# Tuning an antibody Fv against a bacterial CRM domain

Target, a bacterial CRM domain-containing protein: MTGAQRAEFRKAANTLKPIFQIGKEDIGENLIKSVDEALTKRELIKLAVLETSSLTAKEAAAALAERTGAEMIQCIGRKFVLYRQKPEE

Starting antibody Fv: VH: QVQLVQSGAEVKKPGASVKVSCKASGYTFTKHYMHWVRQAPGQGLEWVGWINLANDTEFYAQKFRGRVTMTRDTSISTAYMELSRLRSDDTAVYYCARELISRRRYSSAFDPWGRGTLVTVSS VL: QAVLTQPPSVSGAPGQRVTISCTGSSSNIGAGEDVHWYQQLPGTAPKLLIYENNKRPSGVPDRFSGSKSGTSASLAITGLQAEDEADYYCQSVDSRTQERVFGGGTQLTVL

Predicted complex (target, then binder):
Amino acid sequence: MTGAQRAEFRKAANTLKPIFQIGKEDIGENLIKSVDEALTKRELIKLAVLETSSLTAKEAAAALAERTGAEMIQCIGRKFVLYRQKPEE
Amino acid sequence: QVQLVQSGAEVKKPGASVKVSCKASGYTFTKHYMHWVRQAPGQGLEWVGWINLANDTEFYAQKFRGRVTMTRDTSISTAYMELSRLRSDDTAVYYCARELISRRRYSSAFDPWGRGTLVTVSS
Amino acid sequence: QAVLTQPPSVSGAPGQRVTISCTGSSSNIGAGEDVHWYQQLPGTAPKLLIYENNKRPSGVPDRFSGSKSGTSASLAITGLQAEDEADYYCQSVDSRTQERVFGGGTQLTVL
Repeated sequence: MTGAQRAEFRKAANTLKPIFQIGKEDIGENLIKSVDEALTKRELIKLAVLETSSLTAKEAAAALAERTGAEMIQCIGRKFVLYRQKPEE
Repeated sequence: QVQLVQSGAEVKKPGASVKVSCKASGYTFTKHYMHWVRQAPGQGLEWVGWINLANDTEFYAQKFRGRVTMTRDTSISTAYMELSRLRSDDTAVYYCARELISRRRYSSAFDPWGRGTLVTVSS
Repeated sequence: QAVLTQPPSVSGAPGQRVTISCTGSSSNIGAGEDVHWYQQLPGTAPKLLIYENNKRPSGVPDRFSGSKSGTSASLAITGLQAEDEADYYCQSVDSRTQERVFGGGTQLTVL
């Protein structure tokens, strides 16, 4: 991803609302599957990390990006944005 | 042929730092995560952390946070792990290992492994 | 202390079947995380033997197999051969911390 592409995704991310919350269950298989499906459908998604999580937002973003093959676009406060290009078809 | 070639053995005193390198060949370096795993003499495997080789994002085991730094130089396909404030119980073989990709996602498995770098910490 | 529990040693005669257990918890194997297995010959780096519970990489003979159930996993080796004498490690992921976790290792002796 180029710096220009990243800047465009960060701009788009500012208007997103979180569609997942990470809480006491942290990052389990059900969350990973749901995030994977959402990335395939939407490409760009926002998540929120609740205070009940044992992970910081930065930790959760890095880990979930790795588990889903996504790229972390933005991590601000307790929210982060992931991007993954959907398969070309 | 996919290979990971690590730097040579090092001897350090307590309080020093060590930086181990891992040069990759035979695949697209930036497409994979690189992990670091250590093994004290006669002991089992202990995970240290990973680095995303495309964007320098990292994730460290809590035991090593504040003492480990993972970096990479994409121009020479080389990953690095630096461990600071060394103690005698940091004596171990340090391996780099590539995270396996299984079709649509990272598998969390490691293939291949480097041959390891012995780091000895003694006074 | 290893997060995943393996027997320290197992043994078998040539041609026999042996199994190596890997017991985790609700926060790793029991949370649905996959189990991977590595073979480490003396003085060498670990080598991937089984990934994603039961898949074999190219070049690994089919006499090596893996399974997972509940909070535990098992590596089976049939037709035991002298070159199978090695240490074997299981590995998974802690779903809470996202750290990679290993078993303590099992030393396999071929009698």

The starting antibody sits on a target helix bearing Glu59, Ala62, Ala63, Glu66 and Arg67, and reaches a neighbouring stretch with Asp26, Ile27 and Glu29. Antibody residues always carry the label VH or VL, and unlabelled residues are the target's. Numbering is sequential along each chain.

Every structure here is computed, and every effect comes from comparing predicted interfaces, with nothing measured. Each round mutates the template, meaning the best design so far.

## Round 1: VH Y33R and VL R96Q

Q: VH Tyr33 rests against Glu66, and VL Arg96 against Asp26. What consequence do VH Y33R and VL R96Q have for binding?

A: Predicted binding becomes far weaker, and the template stays. The variant has no reliable placement on the target. Either lost contact could matter, but the two cannot be separated.

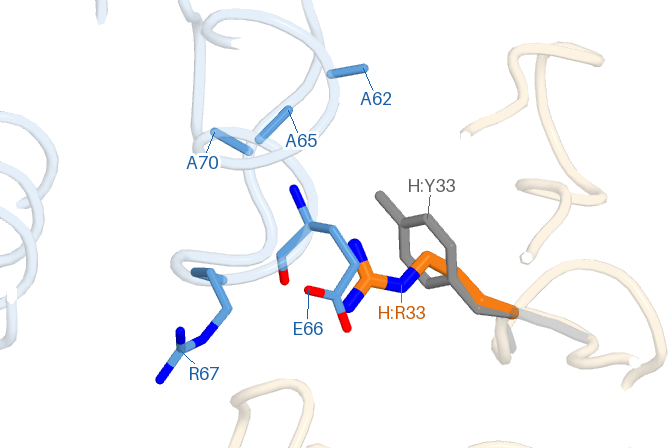
VH Y33R near Glu66, overlaid on the template's pose, with the old side chain gray, the new one orange and target residues blue. Only one of the repeated predictions is pictured each time, with dashes for its possible hydrogen bonds; the description keeps to bonds found in a majority of the models.

## Round 2: VH K31R and VH E99P

Q: VH Lys31 makes no steady contact, while VH Glu99 in CDR-H3 sits near the similarly charged Glu66. Up, down or flat: where do VH K31R and VH E99P take binding?

A: Flat, by prediction, so neither is kept. Neither new residue engages the target. The acid pairing disappears and VH His35 hydrogen-bonds to Glu66, but VL Asp34 now lies near Glu29 and VL Arg100 near Arg67. These like charges may cancel the relief.

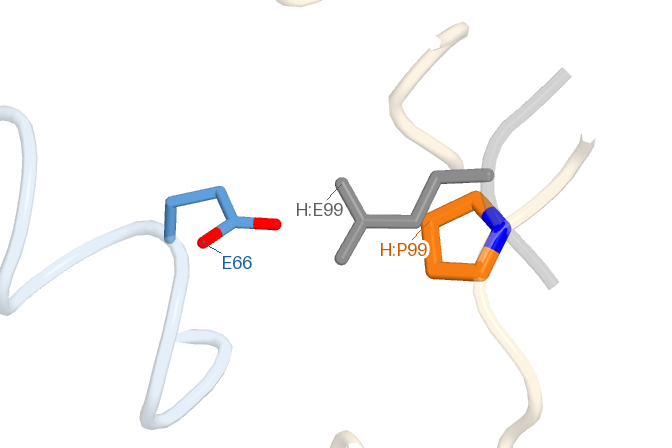
VH E99P beside Glu66.

## Round 3: VL G32Q, VL S95N and VL R100G

Q: VL Gly32 grazes Glu29, VL Ser95 shares a backbone hydrogen bond with Ile27, and VL Arg100 forms a salt bridge with Glu66. Is binding preserved with VL G32Q, VL S95N and VL R100G?

A: No, predicted binding is greatly reduced, and the template stands. No dependable pose emerges. Losing the salt bridge is a plausible cause, though the two larger side chains could also crowd the interface.

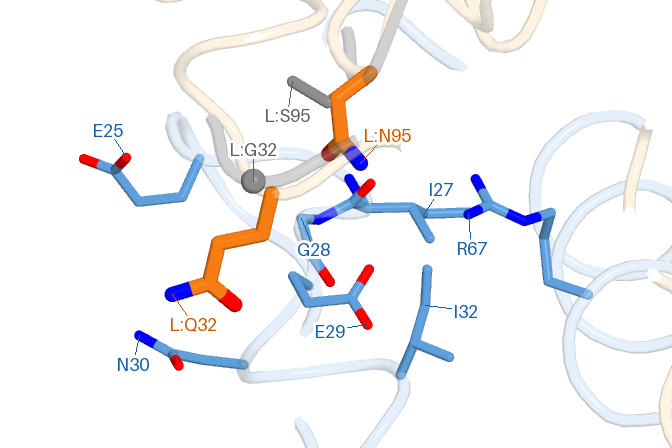
VL S95N and VL G32Q near Ile27 and Glu29, overlaid on the template's pose.

## Round 4: VH W50Y, VL R96V and VL Q98F

Q: VH Trp50 lies against Ala62 and Glu66, and VL Arg96 against Asp26. VL Gln98 touches Ile27 and Ala63 and hydrogen-bonds to Arg67 and the Ile27 backbone. Would VH W50Y, VL R96V and VL Q98F tighten or loosen the grip?

A: Loosen it sharply, in the model, so all are dropped. The pose is too uncertain to show new contacts. Phenylalanine cannot make glutamine's side-chain hydrogen bonds, which may be part of the cost.

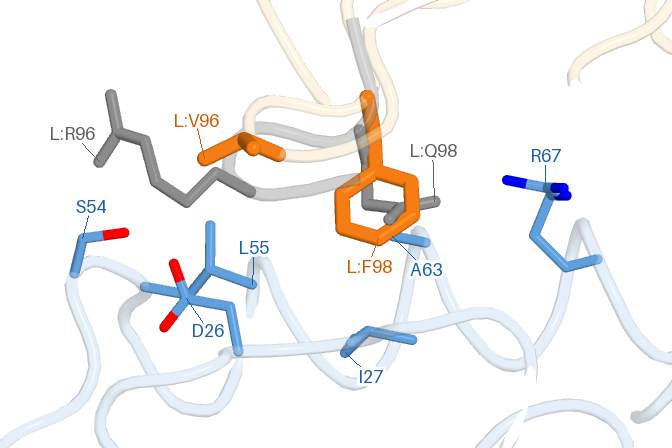
VL Q98F and VL R96V near Asp26, Ile27, Ala63 and Arg67.

## Round 5: VH T57Y and VH R105K

Q: VH Thr57 in CDR-H2 brushes Ala62, and VH Arg105 in CDR-H3 forms a salt bridge with Glu29. Do VH T57Y and VH R105K give a stronger binder than the template, or a weaker one?

A: A weaker one, as predicted, and it is set aside. VH Tyr57 reaches Met72, but VH Lys105 holds no steady contact. The shorter lysine keeps the charge yet loses the bridge, perhaps outweighing the new packing.

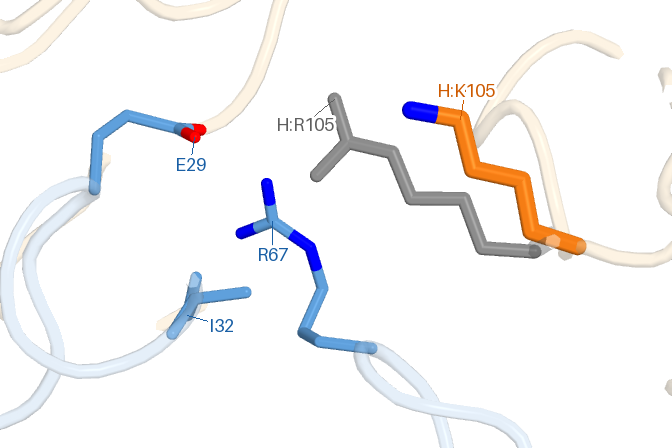
VH R105K near Glu29, Ile32 and Arg67.

## Round 6: VH E99K

Q: VH Glu99 still faces Glu66, acid against acid. Does VH E99K strengthen or weaken the complex?

A: It strengthens the modelled complex and enters the template. VH Lys99 lies against Glu66, forms a salt bridge with it and hydrogen-bonds to its backbone. Since the proline variant also removed the acid without a gain, the benefit probably comes from adding attraction as well as ending repulsion.

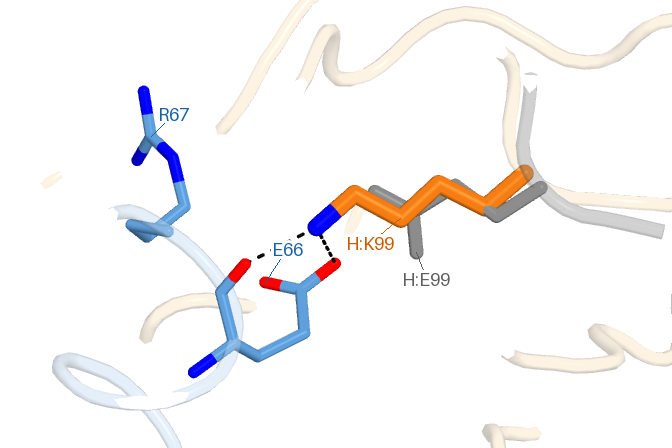
VH E99K beside Glu66 and Arg67.

## Round 7: VH A54K and VH E58T

Q: Neither VH Ala54 nor VH Glu58, both in CDR-H2, steadily touches the target. What do VH A54K and VH E58T do to binding?

A: Predicted binding becomes stronger, and both carry forward. VH Lys54 forms a salt bridge with Glu71, and VH Phe59 settles against Ala63, while VH Thr58 finds no partner. A long, positive side chain reaching an unused acid is a likely reason, although removing an acid near this acidic surface may also help.

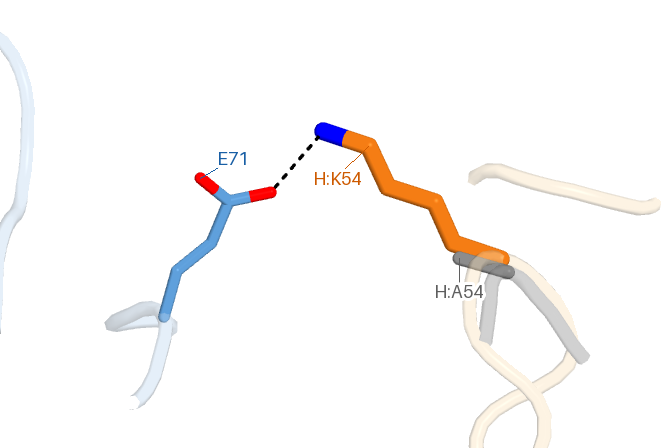
VH A54K beside Glu71.

## Round 8: VH R104K and VH S108D

Q: In CDR-H3, VH Arg104 has no steady partner, and VH Ser108 only skims Arg67. Do VH R104K and VH S108D send binding up, send it down or leave it flat?

A: Down, the prediction says, so the template holds. VH Lys104 stays unengaged. VH Asp108 gains packing and a salt bridge with Arg67 but also approaches Glu66, where repulsion may offset the gain. Elsewhere, VH His35 bonds to Glu66 and VL Arg96 leaves Asp26.

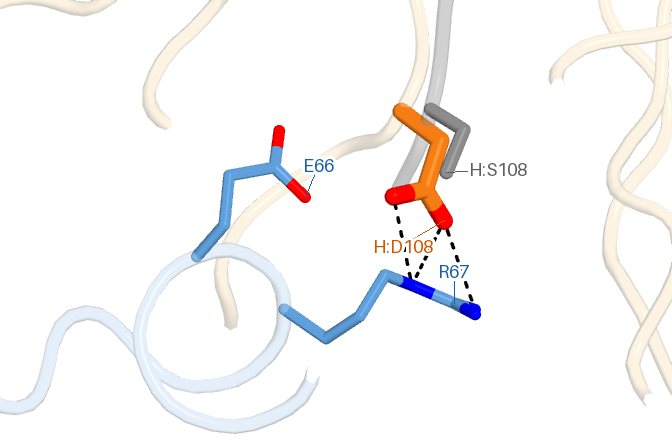
VH S108D near Glu66 and Arg67.

## Round 9: VH S108D and VL D34S

Q: VH Ser108 again starts at the edge of Arg67, and VL Asp34 in CDR-L1 has no steady contact. Is binding preserved with VH S108D and VL D34S?

A: Yes, predicted binding is essentially preserved, though neither mutation is adopted. VH Asp108 again bridges to Arg67 while nearing Glu66, and VL Ser34 stays clear. VH His35 bonds to Glu66, but VH Lys99 loses its bond to that residue's backbone. Gains and losses appear to balance.

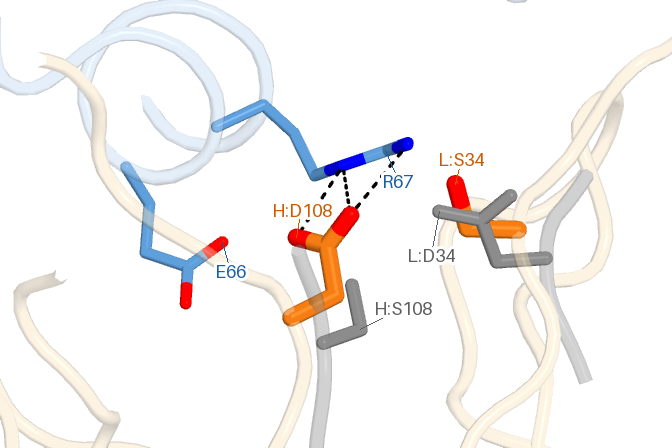
VH S108D and VL D34S, with Glu66 and Arg67.

## Round 10: VH T57D and VL P57A

Q: VH Thr57 lightly touches Ala62, and VL Pro57 in CDR-L2 has no lasting contact. Would VH T57D and VL P57A tighten or loosen the grip?

A: They are predicted to loosen it and are discarded. Neither new residue steadily meets the target, so the contacts do not explain the loss.

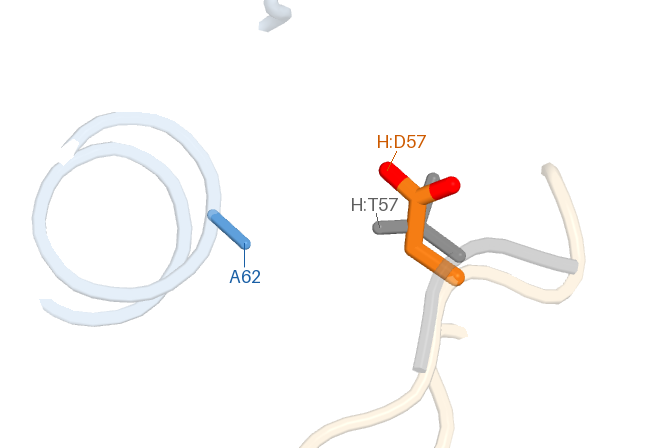
VH T57D near Ala62.

## Round 11: VH L100P, VH S108D and VL R100Y

Q: VH Leu100 has no steady contact, VH Ser108 grazes Arg67, and VL Arg100 bridges to Glu66 while sitting near Arg67. Which describes the variant with VH L100P, VH S108D and VL R100Y: stronger or weaker?

A: Weaker in the model, leaving the template unchanged. VH Asp108 bridges to Arg67, and both VL Tyr100 and VH His35 hydrogen-bond to Glu66. The tyrosine also packs there, but may not replace arginine's charge, and proline might distort CDR-H3.

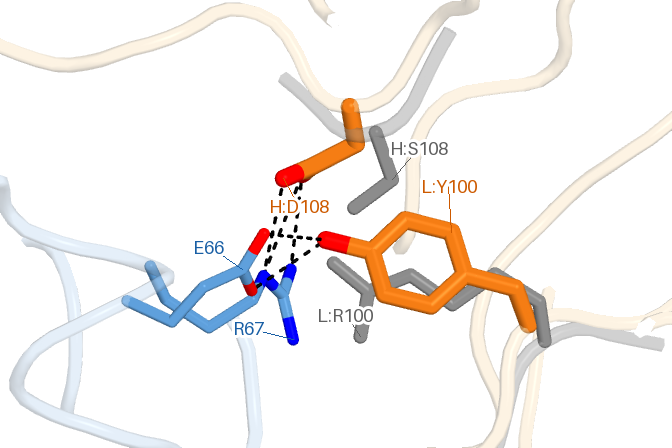
VL R100Y and VH S108D beside Glu66 and Arg67.

## Round 12: VH D56G, VH T57V and VL D34S

Q: VH Asp56 and VL Asp34 lack steady contacts, and VH Thr57 just reaches Ala62. Do VH D56G, VH T57V and VL D34S strengthen or weaken the complex?

A: Neither, as computed, and the template remains. VH Val57 brushes Ala62 as threonine does, and the others stay unengaged. Simply removing acids from the antibody seems insufficient.

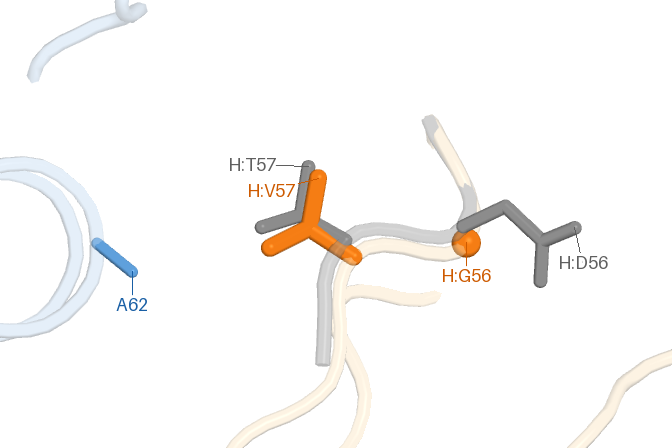
VH T57V and VH D56G near Ala62.

## Round 13: VH T58E and VH S108G

Q: VH Thr58 has no steady partner, and VH Ser108 skims Arg67. What consequence do VH T58E, a return to the starting residue, and VH S108G have?

A: Predicted binding becomes weaker, so neither is kept. VH Glu58 grazes Ala62, VH Gly108 loses touch with the target, and VH Phe59 leaves Ala63. The restored acid or a more flexible CDR-H3 could be responsible.

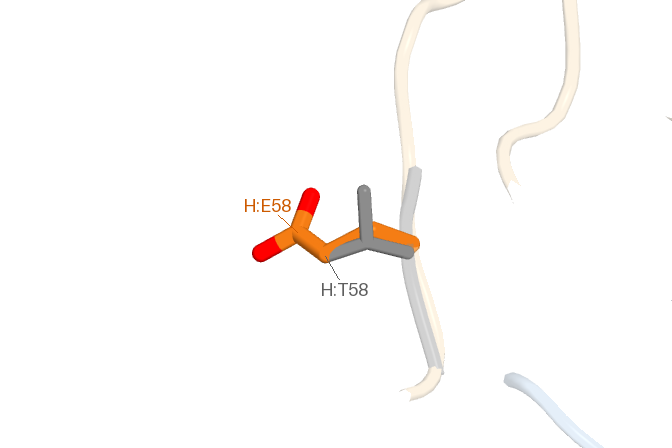
VH T58E, with no target residue close enough to draw.

## Round 14: VH K99N, VH R104Y and VH Y106D

Q: VH Lys99 holds Glu66, and VH Arg104 is unengaged. VH Tyr106 now lies against Ile32 and Arg67, bonding to the latter through its backbone. Up, down or flat for VH K99N, VH R104Y and VH Y106D?

A: Far down, by prediction, and all are dropped. VH Asn99 and VH Tyr104 make no steady contact, while VH Asp106 presses against Glu66. Trading a salt bridge and aromatic packing for an acid-to-acid contact probably explains the fall.

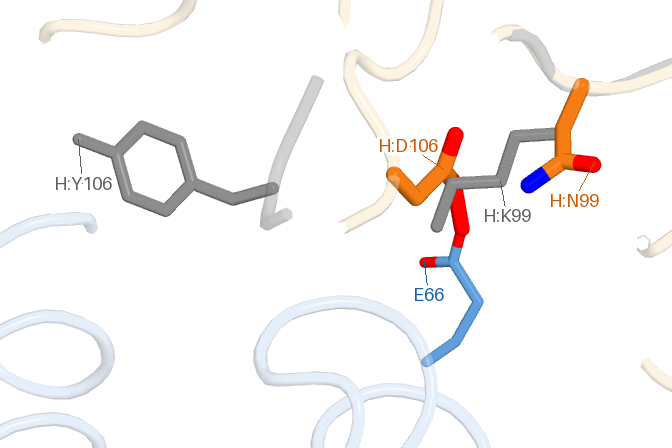
VH Y106D and VH K99N near Glu66, with the template overlaid on the variant's pose.

## Round 15: VH Y33N and VL E33Q

Q: VH Tyr33 in CDR-H1 rests on Glu66, and VL Glu33 in CDR-L1 forms a salt bridge with Arg67. Is binding preserved with VH Y33N and VL E33Q?

A: Preserved and improved in the prediction, so both join the template. VH Asn33 and VH His35 hydrogen-bond to Glu66, and VL Gln33 to Arg67 and the Ile27 backbone. VH Lys99 gains a bond to the Arg67 backbone and VH Tyr106 meets Glu29, while VH Phe59 leaves Ala63 and VL Gln98 loses its bond to Arg67. Glutamine may suit this spot because, unlike glutamate, its side chain both donates and accepts hydrogen bonds, but neither mutation is tested alone.

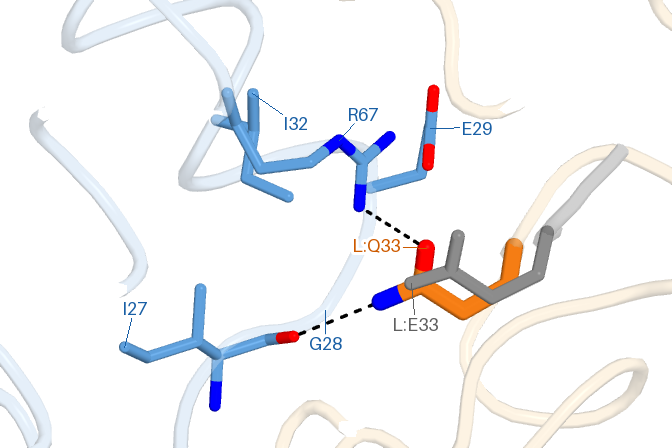
VL E33Q near Ile27, Glu29 and Arg67.

## Round 16: VH W50Y, VH Y106P and VH S108R

Q: VH Trp50 covers Ala62 and Glu66. VH Tyr106 nestles among Glu29, Ile32, Lys33, Asp36 and Arg67, and VH Ser108 rests on Arg67. Would VH W50Y, VH Y106P and VH S108R tighten or loosen the grip?

A: The modelled grip loosens greatly, and the template stays. No trustworthy pose remains. Proline lacks both the aromatic ring and a backbone NH, arginine may repel Arg67, and tyrosine covers less than tryptophan, so any of the three could contribute.

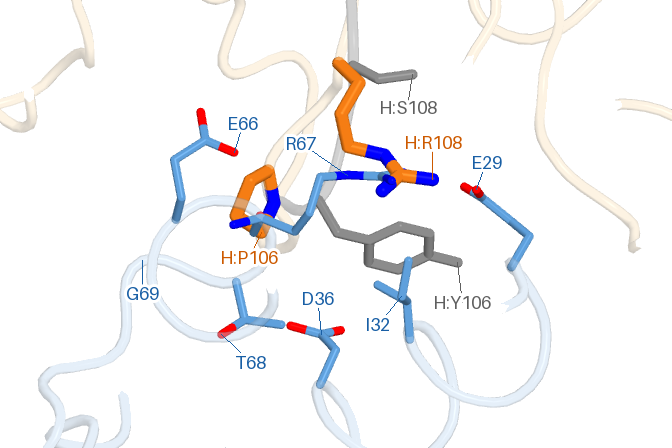
VH Y106P and VH S108R near Ile32, Asp36 and Arg67, overlaid on the template's pose.

## Round 17: VH N33Y, VH R104K and VH F110L

Q: VH Asn33 hydrogen-bonds to Glu66, VH Arg104 now bridges to Glu29, and VH Phe110 has no steady contact. Do VH N33Y, VH R104K and VH F110L make a stronger binder or a weaker one?

A: A stronger one, by prediction, and all three are kept. VH Tyr33 again lies on Glu66, VH Lys104 keeps the bridge, and VH Leu110 stays unengaged. VL Arg100 no longer sits close to Arg67, perhaps easing repulsion, but the contacts single out no mutation. Tyrosine's return hints that asparagine is not essential to the gain in round 15.

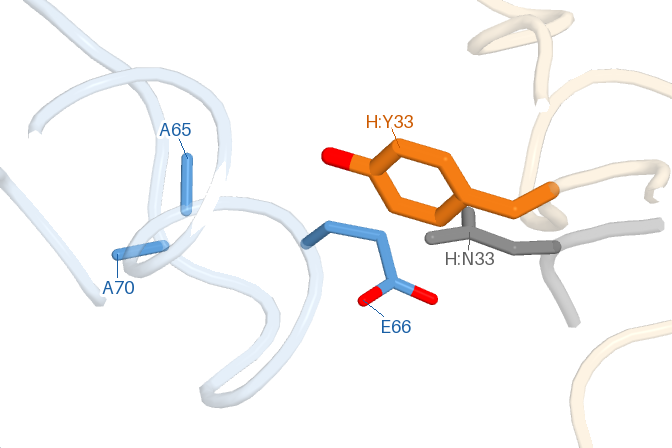
VH N33Y near Ala65, Glu66 and Ala70.

## The resulting design

The round 17 variant is the best overall and is predicted to bind far better than the start, with a confidently modelled interface. It carries VH A54K, VH E58T, VH E99K, VH R104K, VH F110L and VL E33Q.

Final sequence: VH: QVQLVQSGAEVKKPGASVKVSCKASGYTFTKHYMHWVRQAPGQGLEWVGWINLKNDTTFYAQKFRGRVTMTRDTSISTAYMELSRLRSDDTAVYYCARKLISRKRYSSALDPWGRGTLVTVSS VL: QAVLTQPPSVSGAPGQRVTISCTGSSSNIGAGQDVHWYQQLPGTAPKLLIYENNKRPSGVPDRFSGSKSGTSASLAITGLQAEDEADYYCQSVDSRTQERVFGGGTQLTVL

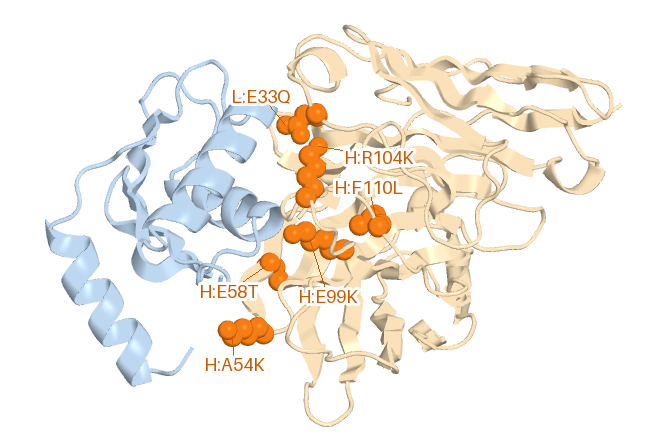
The final complex, with the target pale blue, the antibody pale orange and side chains that differ from the start as orange spheres.

## What this target wants

The predictions favor positive side chains placed within reach of particular target acids. VH Lys54 pairs with Glu71, VH Arg65 with Glu59, VH Lys104 with Glu29, VH Arg105 with Asp36 and VL Arg100 with Glu66. The clearest evidence is for VH Lys99, the only mutation tested alone, which ends up against Glu66 and bonded to the backbones of Glu66 and Arg67.

They also favor aromatic rings on the helices: VH Tyr33 and VH Trp50 at Glu66, VH Phe59 at Glu59, and VH Tyr106 around Ile32. The Ile27 backbone suits neutral hydrogen-bonding partners, supplied by VL Gln33, VL Ser95 and VL Gln98.

The predictions give no support to acids near Glu66, even one that bridges to Arg67. Every variant replacing VH Trp50, VH Tyr106, VL Arg96, VL Gln98 or VL Arg100 is predicted to bind more weakly. Those mutations always come with others, so keeping these residues is a sensible precaution, though the need for each is unproven.